The surface this binder covers is a patch of helices and connecting loops on a bacterial DUF4287 domain-containing protein. Lysines, arginines and several acidic residues lie among its hydrophobic side chains. The binder is an antibody Fv. Every structure and binding effect described here is a computational prediction, not a measurement.

Target sequence: MPDASDRAATEKGAAVTTKPVKGPQSYFPSIEKTYGRPVEEWFKVIRSAPVKKHMEIVNWLKSEHGLGHGHANALVAYLREQDAK

Starting Fv: VH: QVQLQQSGPRLVRPSQTLSLTCAISGDSVSSDISLWSWIRQSPSRGLEWLGRTLYLKYGINDYAVSVKSRITVNPDTSRNQFTLQLNSVTPEDTALYYCARTRISLTLEHDRYFDYWGQGTLVTVSS VL: QSALTQPASVSGSPGQSITISCTGTSSDIGGYYYVNWYQQHPDKAPKVLLYEVSKRPSGVSSRFSGSKSGNTASLTISGLQAEDQADYHCSSLGRNLRIVFGGGTKLTVL

Predicted starting complex, target first:
């Protein structure tokens, strides 16, 4: 089952508003609360993954570490954005 | 462009600590997309990966099981270098020691292999 | 000893093709695509030849190719040349995502 916190639950802007498009960092507080780890520890997990394509890492996080899809996607998107600079 | 320059003693007595240094130019020991490894080579065992930096910010390293109880890898951001310390050496630790870099960027195509190596340091452990 | 098994030596004549094997287990060669090959000339550090089983870094001749099947990876050198005489090492991602090497293969060009 998808993690309920993965749905459009990150409402730091306002639900159904003219809110700016949320970036991956908007998920970090809920990630830390849900899994009890700082996002930096999740970054080290991701960099140690045996796969490197975006969706492969997301699926690996879901299957091996129990992350919800939205949370996994946010972490991977953020790291890929950082690595692109 | 990246260069790894090794230094350290070439003769170490049994039971002492083997210490080597790898100075880095053209990259940073604290780079989020680079890992820094020590690898040794001997006729009897070939190439053997010993350990690497993993999470510099938290001081967490990853070590081969065979040496885990005796090894420490220490990054030094101020000097842009990293060191190997291997405690309680025996003649079986005699080997040619290399430092090497691995890129682990999520966007680089050319990653997850040792792309730059130090020049090698032959360390002899004997009385 | 070495986590991955390579023949100790292979030989070939100029112009021939040769293949060097690297056999591991389902926990390394068979489980991951992070299989690399390194070429090492005497008194030199190893230099990457292939990564991710079959990819060539810039500057590596297309005479070098790689593949794997099951738990065995293979390096093939076609059109063998005198300068190919060297040691060849395979590596893979192993248990707990640590790196393991083969024992090395000495290639002699006759």
């Amino acid at each position: 089952m998808p993690d309920a916190s993965d749905r459009a639950a990150t409402e730091k802007g306002a639900a159904v508003t003219t809110k700016p498009v949320k970036g991956p960092q908007s998920y970090f507080p809920s990630i830390e609360k849900t899994y009890g780890r700082p996002v930096e520890e999740w970054f080290k997990v991701i960099r140690s993954a045996p796969v490197k394509k975006h969706m492969e890492i997301v699926n690996w996080l879901k299957s091996e570490h129990g992350l919800g899809h939205g949370h996994a996607n946010a972490l991977v998107a953020y790291l890929r954005e950082q690595d692109a600079k | 462009q990246v260069q790894l320059q090794q230094s350290g003693p070439r003769l170490v007595r049994p039971s002492q600590t083997l210490s080597l240094t790898c100075a880095i130019s053209g990259d940073s020991v604290s780079s989020d997309i680079s890992l820094w490894s020590w690898i040794r080579q001997s006729p009897s065992r070939g190439l053997e990966w010993l350990g690497r930096t993993l999470y510099l910010k938290y001081g967490i390293n990853d070590y081969a099981v065979s040496v885990k109880s005796r090894i420490t890898v220490n990054p030094d951001t101020s000097r842009n270098q990293f060191t190997l310390q291997l405690n309680s050496v025996t003649p079986e630790d005699t080997a040619l020691y290399y430092c090497a870099r691995t890129r682990i960027s999520l966007t680089l195509e050319h990653d997850r292999y040792f792309d730059y190596w130090g020049q090698g340091t032959l360390v002899t452990v004997s009385s | 000893q070495s986590a991955l098994t390579q023949p100790a030596s292979v030989s070939g004549s100029p112009g021939q093709s040769i293949t060097i094997s690297c056999t591991g287990t389902s926990s390394d060669i068979g489980g991951y695509y992070y299989v690399n090959w390194y070429q090492q000339h005497p008194d030199k550090a190893p230099k990457v030849l292939l990564y991710e089983v079959s990819k060539r870094p810039s500057g590596v001749s297309s005479r070098f190719s790689g593949s794997k099947s099951g738990n065995t990876a293979s390096l093939t050198i076609s059109g063998l040349q005198a300068e190919d005489q060297a040691d060849y090492h395979c590596s893979s991602l192993g248990r707990n995502l640590r790196i393991v090497f083969g024992g090395g293969t000495k290639l002699t060009v006759l």

Binder residues are labelled heavy or light and numbered sequentially along each chain; unlabelled residues belong to the target. Each design is compared with the parent sequence, meaning the best one so far.

We begin with heavy Y55D and heavy I104P, replacing side chains that rest against Lys44 and Arg47, respectively. The design is a far poorer predicted binder. It has no reliable pose, so we can only infer why: aspartate offers less packing surface than tyrosine, and proline may distort CDR-H3.

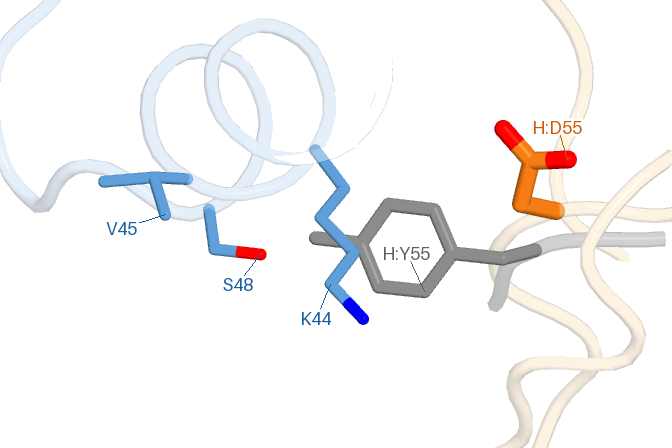
Heavy Y55D overlaid on the parent pose near Lys44, Val45 and Ser48, with the old side chain gray, the new one orange and target residues blue. Here and below, any dashes link polar atoms that lie close in one sampled model; the discussion ignores those that don't recur across predictions.

Next come heavy L54Y, E109D and R112I. Heavy Leu54 grazes Ser48 and heavy Glu109 grazes Lys52, while heavy Arg112 hydrogen-bonds to the backbone of Arg47 and Ala49. This combination ranks worse. Its placement is uncertain, but an isoleucine side chain cannot donate hydrogen bonds, which may account for part of the loss.

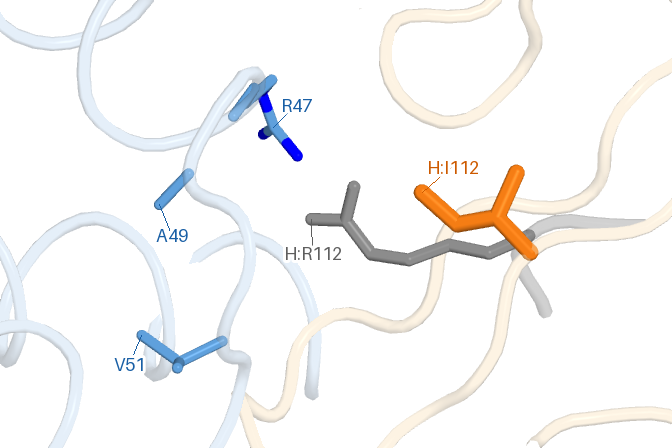
Heavy R112I overlaid on the parent pose, with Arg47, Ala49 and Val51.

Heavy D32Y changes a CDR-H1 residue that makes a backbone hydrogen bond to Arg47. Predicted binding is essentially unchanged, and the parent sequence stays. The tyrosine only brushes Arg47, and light Leu97 leaves Pro50, suggesting that neither original contact is critical.

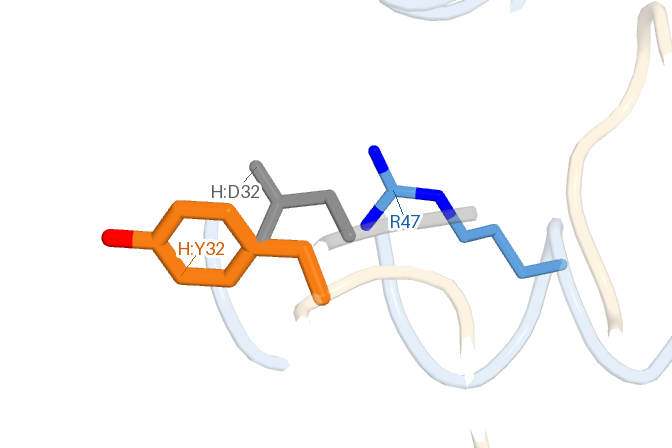
Heavy D32Y beside Arg47.

Now consider heavy L106I and T107H in CDR-H3. Heavy Leu106 nestles among Ile46, Ile57, Leu79 and Arg80, heavy Thr107 touches Asp83 and Ala84, and both hydrogen-bond to Asp83. The pair is predicted to weaken binding. No dependable pose emerges; perhaps a β-branched isoleucine or a bulky histidine fits poorly against these helices.

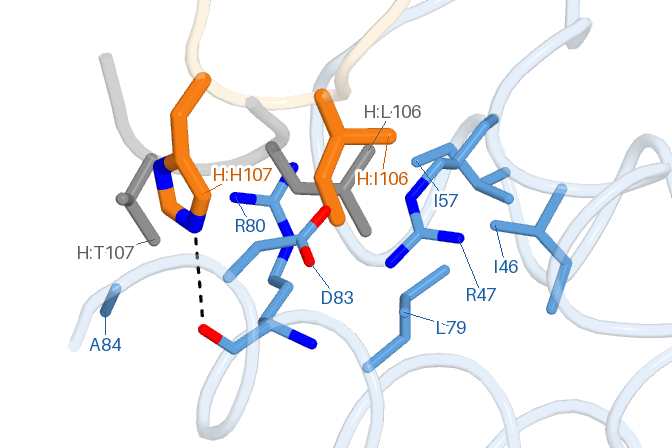
Heavy L106I and T107H among Ile46, Ile57, Leu79, Arg80 and Asp83.

Heavy D111Q and R112F alter neighboring polar residues. Heavy Asp111 forms a salt bridge with Lys52, and heavy Arg112 holds the backbone of Arg47 and Ala49. The result is computed to be strongly unfavorable. The geometry is unresolved, but glutamine lacks the charge and phenylalanine the donors, so both interactions are probably compromised.

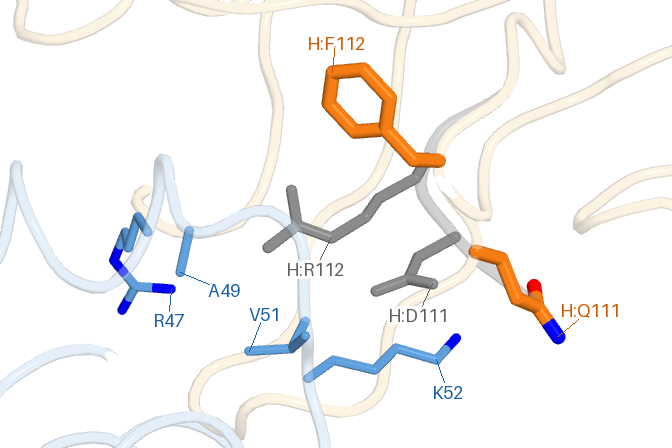
Heavy D111Q and R112F overlaid on the parent pose, with Arg47, Ala49, Val51 and Lys52.

Another design combines heavy R112Q with light L93I and L97D. Besides the arginine's backbone bonds, this involves two CDR-L3 leucines lying against Pro50, with light Leu97 also touching Ser48. It is a poorer predicted binder, and its pose is unclear. Glutamine may be too short to replace arginine, and aspartate is an unlikely partner for a proline ring.

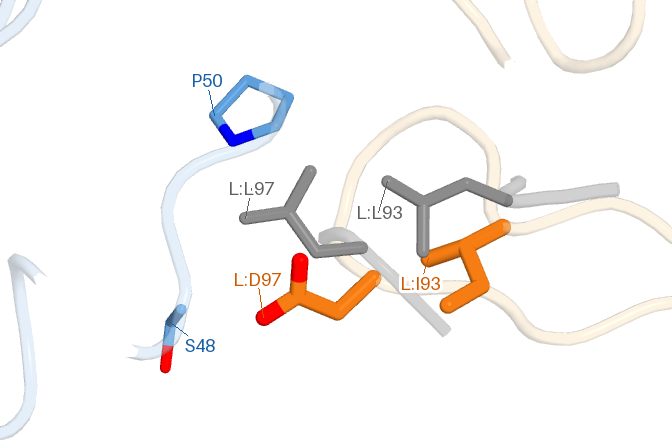
Light L93I and L97D overlaid on the parent pose, with Ser48 and Pro50.

In CDR-H2, take heavy Y55E and L56S. The tyrosine leans on Lys44, whereas the leucine has no lasting target contact. This design ranks far better and becomes the parent sequence. Heavy Glu55 makes a backbone hydrogen bond to Lys44, and heavy Ser56 hydrogen-bonds to Glu41. Heavy Ile60 also reaches Lys44 and heavy Ile104 gains a backbone bond to Arg47, although some light-chain packing at Pro50 and Val51 disappears. Polar residues plausibly suit this charged helix face, but we cannot divide the credit between the swaps. Notice that the new glutamate's modelled contact is not a salt bridge.

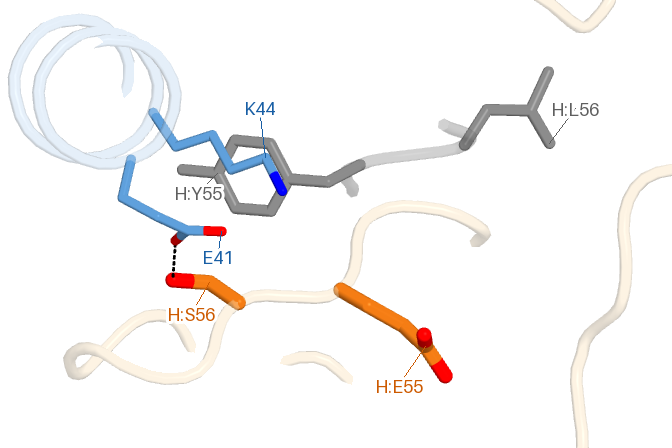
Heavy Y55E and L56S with Glu41 and Lys44, the old binder overlaid on the new pose.

On this background come heavy V29I, heavy L106D and light Y32F. Heavy Val29 makes no consistent contact, heavy Leu106 still sits among Ile46, Ile57, Leu79 and Arg80, and light Tyr32 touches Pro50. The swaps are predicted to weaken binding greatly. There is no trustworthy pose, but a likely cost is stripping water from a carboxylate to place it in largely nonpolar surroundings.

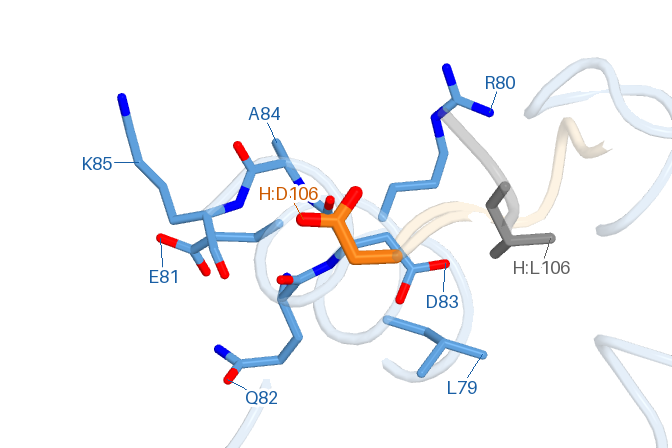
Heavy L106D overlaid on the parent pose, with target residues Leu79 through Lys85.

Heavy Y58F and R112T change a tyrosine lying against Arg37 and Glu41 and the arginine bonded to the Arg47 backbone. Together they rank far worse, with no well-defined pose. Threonine probably cannot reach as arginine does, although the missing tyrosine hydroxyl could also matter.

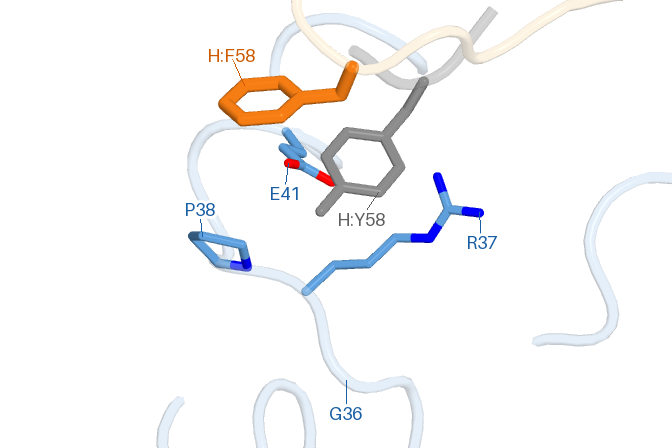
Heavy Y58F with Gly36, Arg37, Pro38 and Glu41.

Heavy I60D puts an acid where isoleucine contacts Lys44. The swap is computed to be roughly neutral and is not kept. The aspartate finds no steady partner, and heavy Ile104 loses its bond to Arg47. Meanwhile, light Tyr33 engages Lys52 and light Arg95 bonds to Trp60, perhaps compensating. Nearby opposite charges do not guarantee a salt bridge.

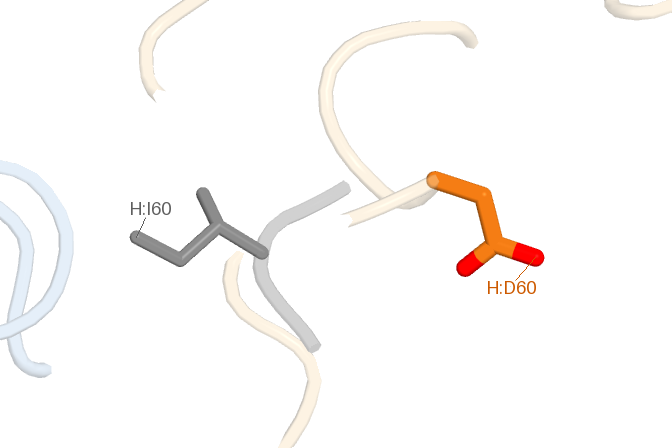
Heavy I60D, the old binder overlaid on the new pose, with no target residue close enough to draw.

Light L97T replaces a leucine that now rests on Ser48. The design is a better predicted binder and takes over as the parent sequence. Threonine keeps Ser48 and adds Trp60. Light Tyr34 regains Val51, light Leu93 regains Pro50, and heavy Asp32 bonds to Arg47. The smaller side chain may let the surrounding loops settle closer.

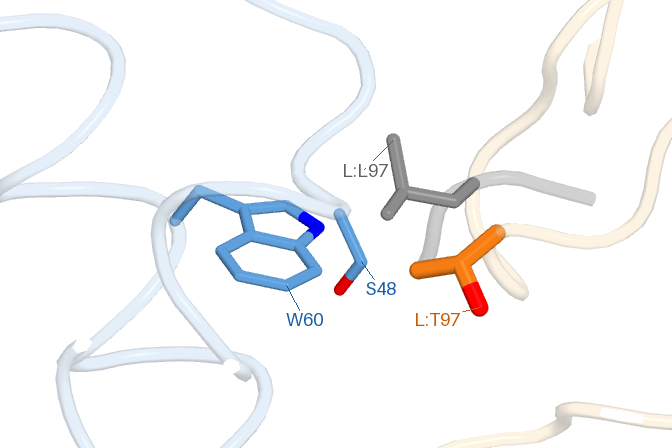
Light L97T with Ser48 and Trp60, the old binder overlaid on the new pose.

The next design carries heavy H110G, light Y33D and light T97L, which reverses the preceding swap. Heavy His110 has no persistent contact, light Tyr33 hydrogen-bonds to Glu56, and light Thr97 touches Ser48 and Trp60. The set is predicted to strengthen binding, and all three swaps are carried forward.

The pose shifts. Heavy Gly110 makes a backbone hydrogen bond to Lys52, light Asp33 forms a salt bridge with Lys53, and light Leu97 lies against Trp60. Heavy Leu35 and heavy Arg52 pick up Ser48. Heavy Leu106 leaves Ile46 and bonds to Arg47, while heavy Asp32 and heavy Ile104 lose their bonds there. Glycine's flexibility and the new charge pair may suit this lysine-rich target loop. We cannot conclude that leucine beats threonine, since the isolated comparison favors threonine.

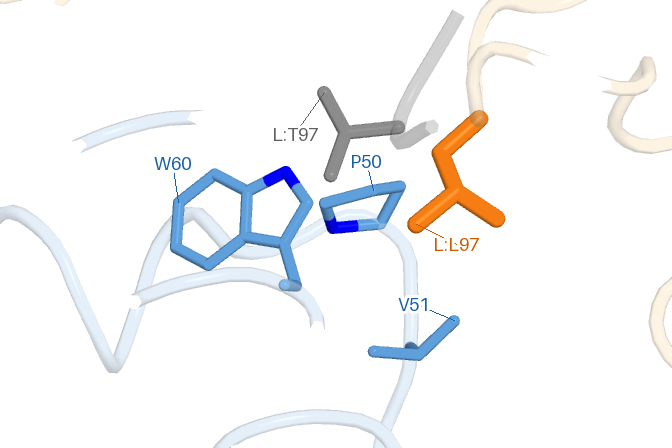
Light T97L with Pro50, Val51 and Trp60, the old binder overlaid on the new pose.

Heavy Y58R and D111P follow. The tyrosine spans Arg37, Pro38 and Glu41, while the aspartate now only skims Lys52. This design ranks far worse. The arginine scarcely reaches Arg37, the proline has no stable contact, and neighboring CDR-H2 residues lose contacts with Glu41, Lys44 and Val45. Repulsion from Arg37 may displace that loop, and proline may also strain CDR-H3.

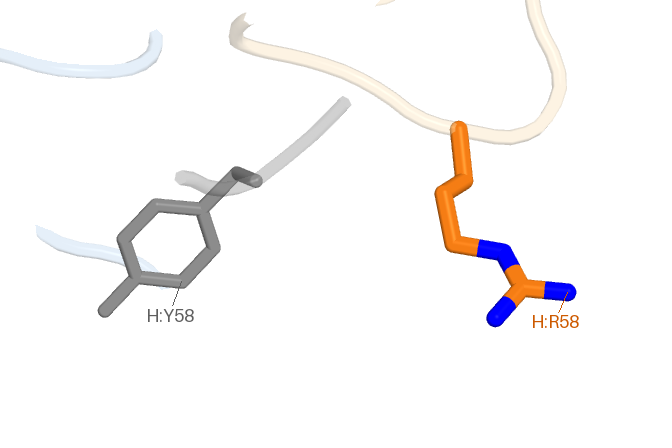
Heavy Y58R, the old binder overlaid on the new pose, with no target residue close enough to draw.

Consider three conservative swaps: heavy L106I, light D33E and light R98K. The original residues make, in order, a backbone bond to Arg47 and salt bridges with Lys53 and Glu64. The combination is computed to be unfavorable. The Arg47 and Glu64 interactions survive, but light Glu33 hardly meets Lys53, and heavy Leu54 loses Lys44. The broken salt bridge is a plausible cause, as an extra methylene can misplace a charge.

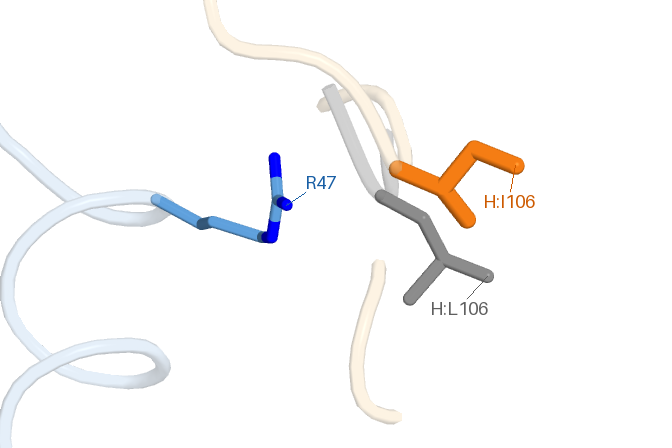
Heavy L106I beside Arg47.

Heavy T107S, light L93M and light L97V replace side chains touching Asp83, Pro50 and Trp60, respectively. The result is a poorer predicted binder. In a shifted pose, the serine hydrogen-bonds to the Asp83 backbone, the valine contacts Ala49, Pro50 and Trp60, and the methionine only grazes Ser48 through Pro50. Heavy Leu106 trades Arg47 for Leu79, Arg80 and Asp83, while heavy Leu35 and heavy Arg52 release Ser48. With gains as well as losses, the contacts do not clearly explain the outcome.

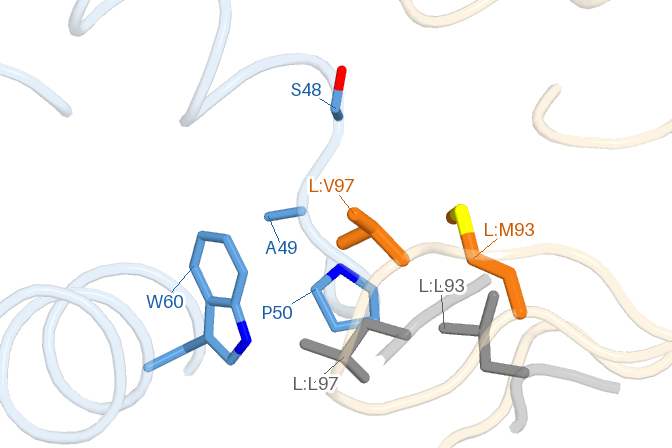
Light L93M and L97V with Ser48, Ala49, Pro50 and Trp60, the old binder overlaid on the new pose.

The best design overall carries heavy Y55E, L56S and H110G with light Y33D. It ranks far better than the start, and its interface is predicted with confidence.

Its sequence: VH: QVQLQQSGPRLVRPSQTLSLTCAISGDSVSSDISLWSWIRQSPSRGLEWLGRTLESKYGINDYAVSVKSRITVNPDTSRNQFTLQLNSVTPEDTALYYCARTRISLTLEGDRYFDYWGQGTLVTVSS VL: QSALTQPASVSGSPGQSITISCTGTSSDIGGYDYVNWYQQHPDKAPKVLLYEVSKRPSGVSSRFSGSKSGNTASLTISGLQAEDQADYHCSSLGRNLRIVFGGGTKLTVL

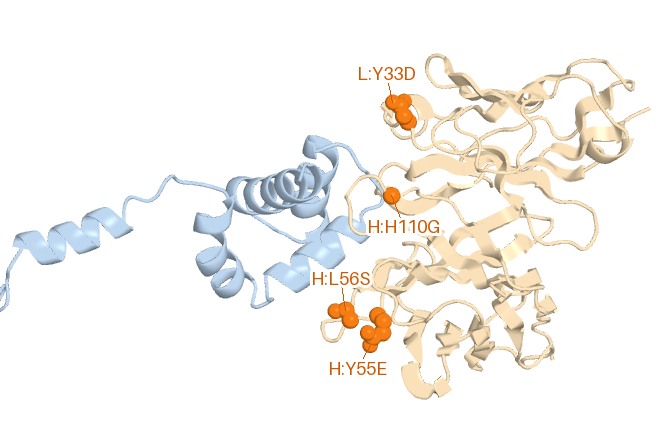
The whole final complex, target pale blue and binder pale orange, with side chains that differ from the start as orange spheres.

What does this target want? At the center, the predictions favor heavy Arg112, a long hydrogen-bond donor reaching the backbone of Arg47 and Ala49. Every design replacing it ranks worse, although none changes it alone. They also favor hydrophobic CDR-H3 residues: heavy Ile104 against Arg47, leucine at heavy 106, and heavy Leu108, which covers Ile46, Leu79 and Arg80 in the final model.

Along the helix bearing Glu41 and Lys44, the favored arrangement is polar heavy Glu55 and heavy Ser56 beside aromatic heavy Tyr58. Around Lys52 and Lys53, it is flexible heavy Gly110 with the acids light Glu52 and light Asp33. Light Leu93 covers Pro50, and threonine or leucine at light 97 meets Trp60, depending on the background. The swaps to avoid, judged from designs with several changes, are prolines in CDR-H3, an acid at heavy 106 or light 97, and a positive charge facing Arg37. Even conservative swaps can be computed to be unfavorable, so side-chain length and branching deserve attention alongside charge.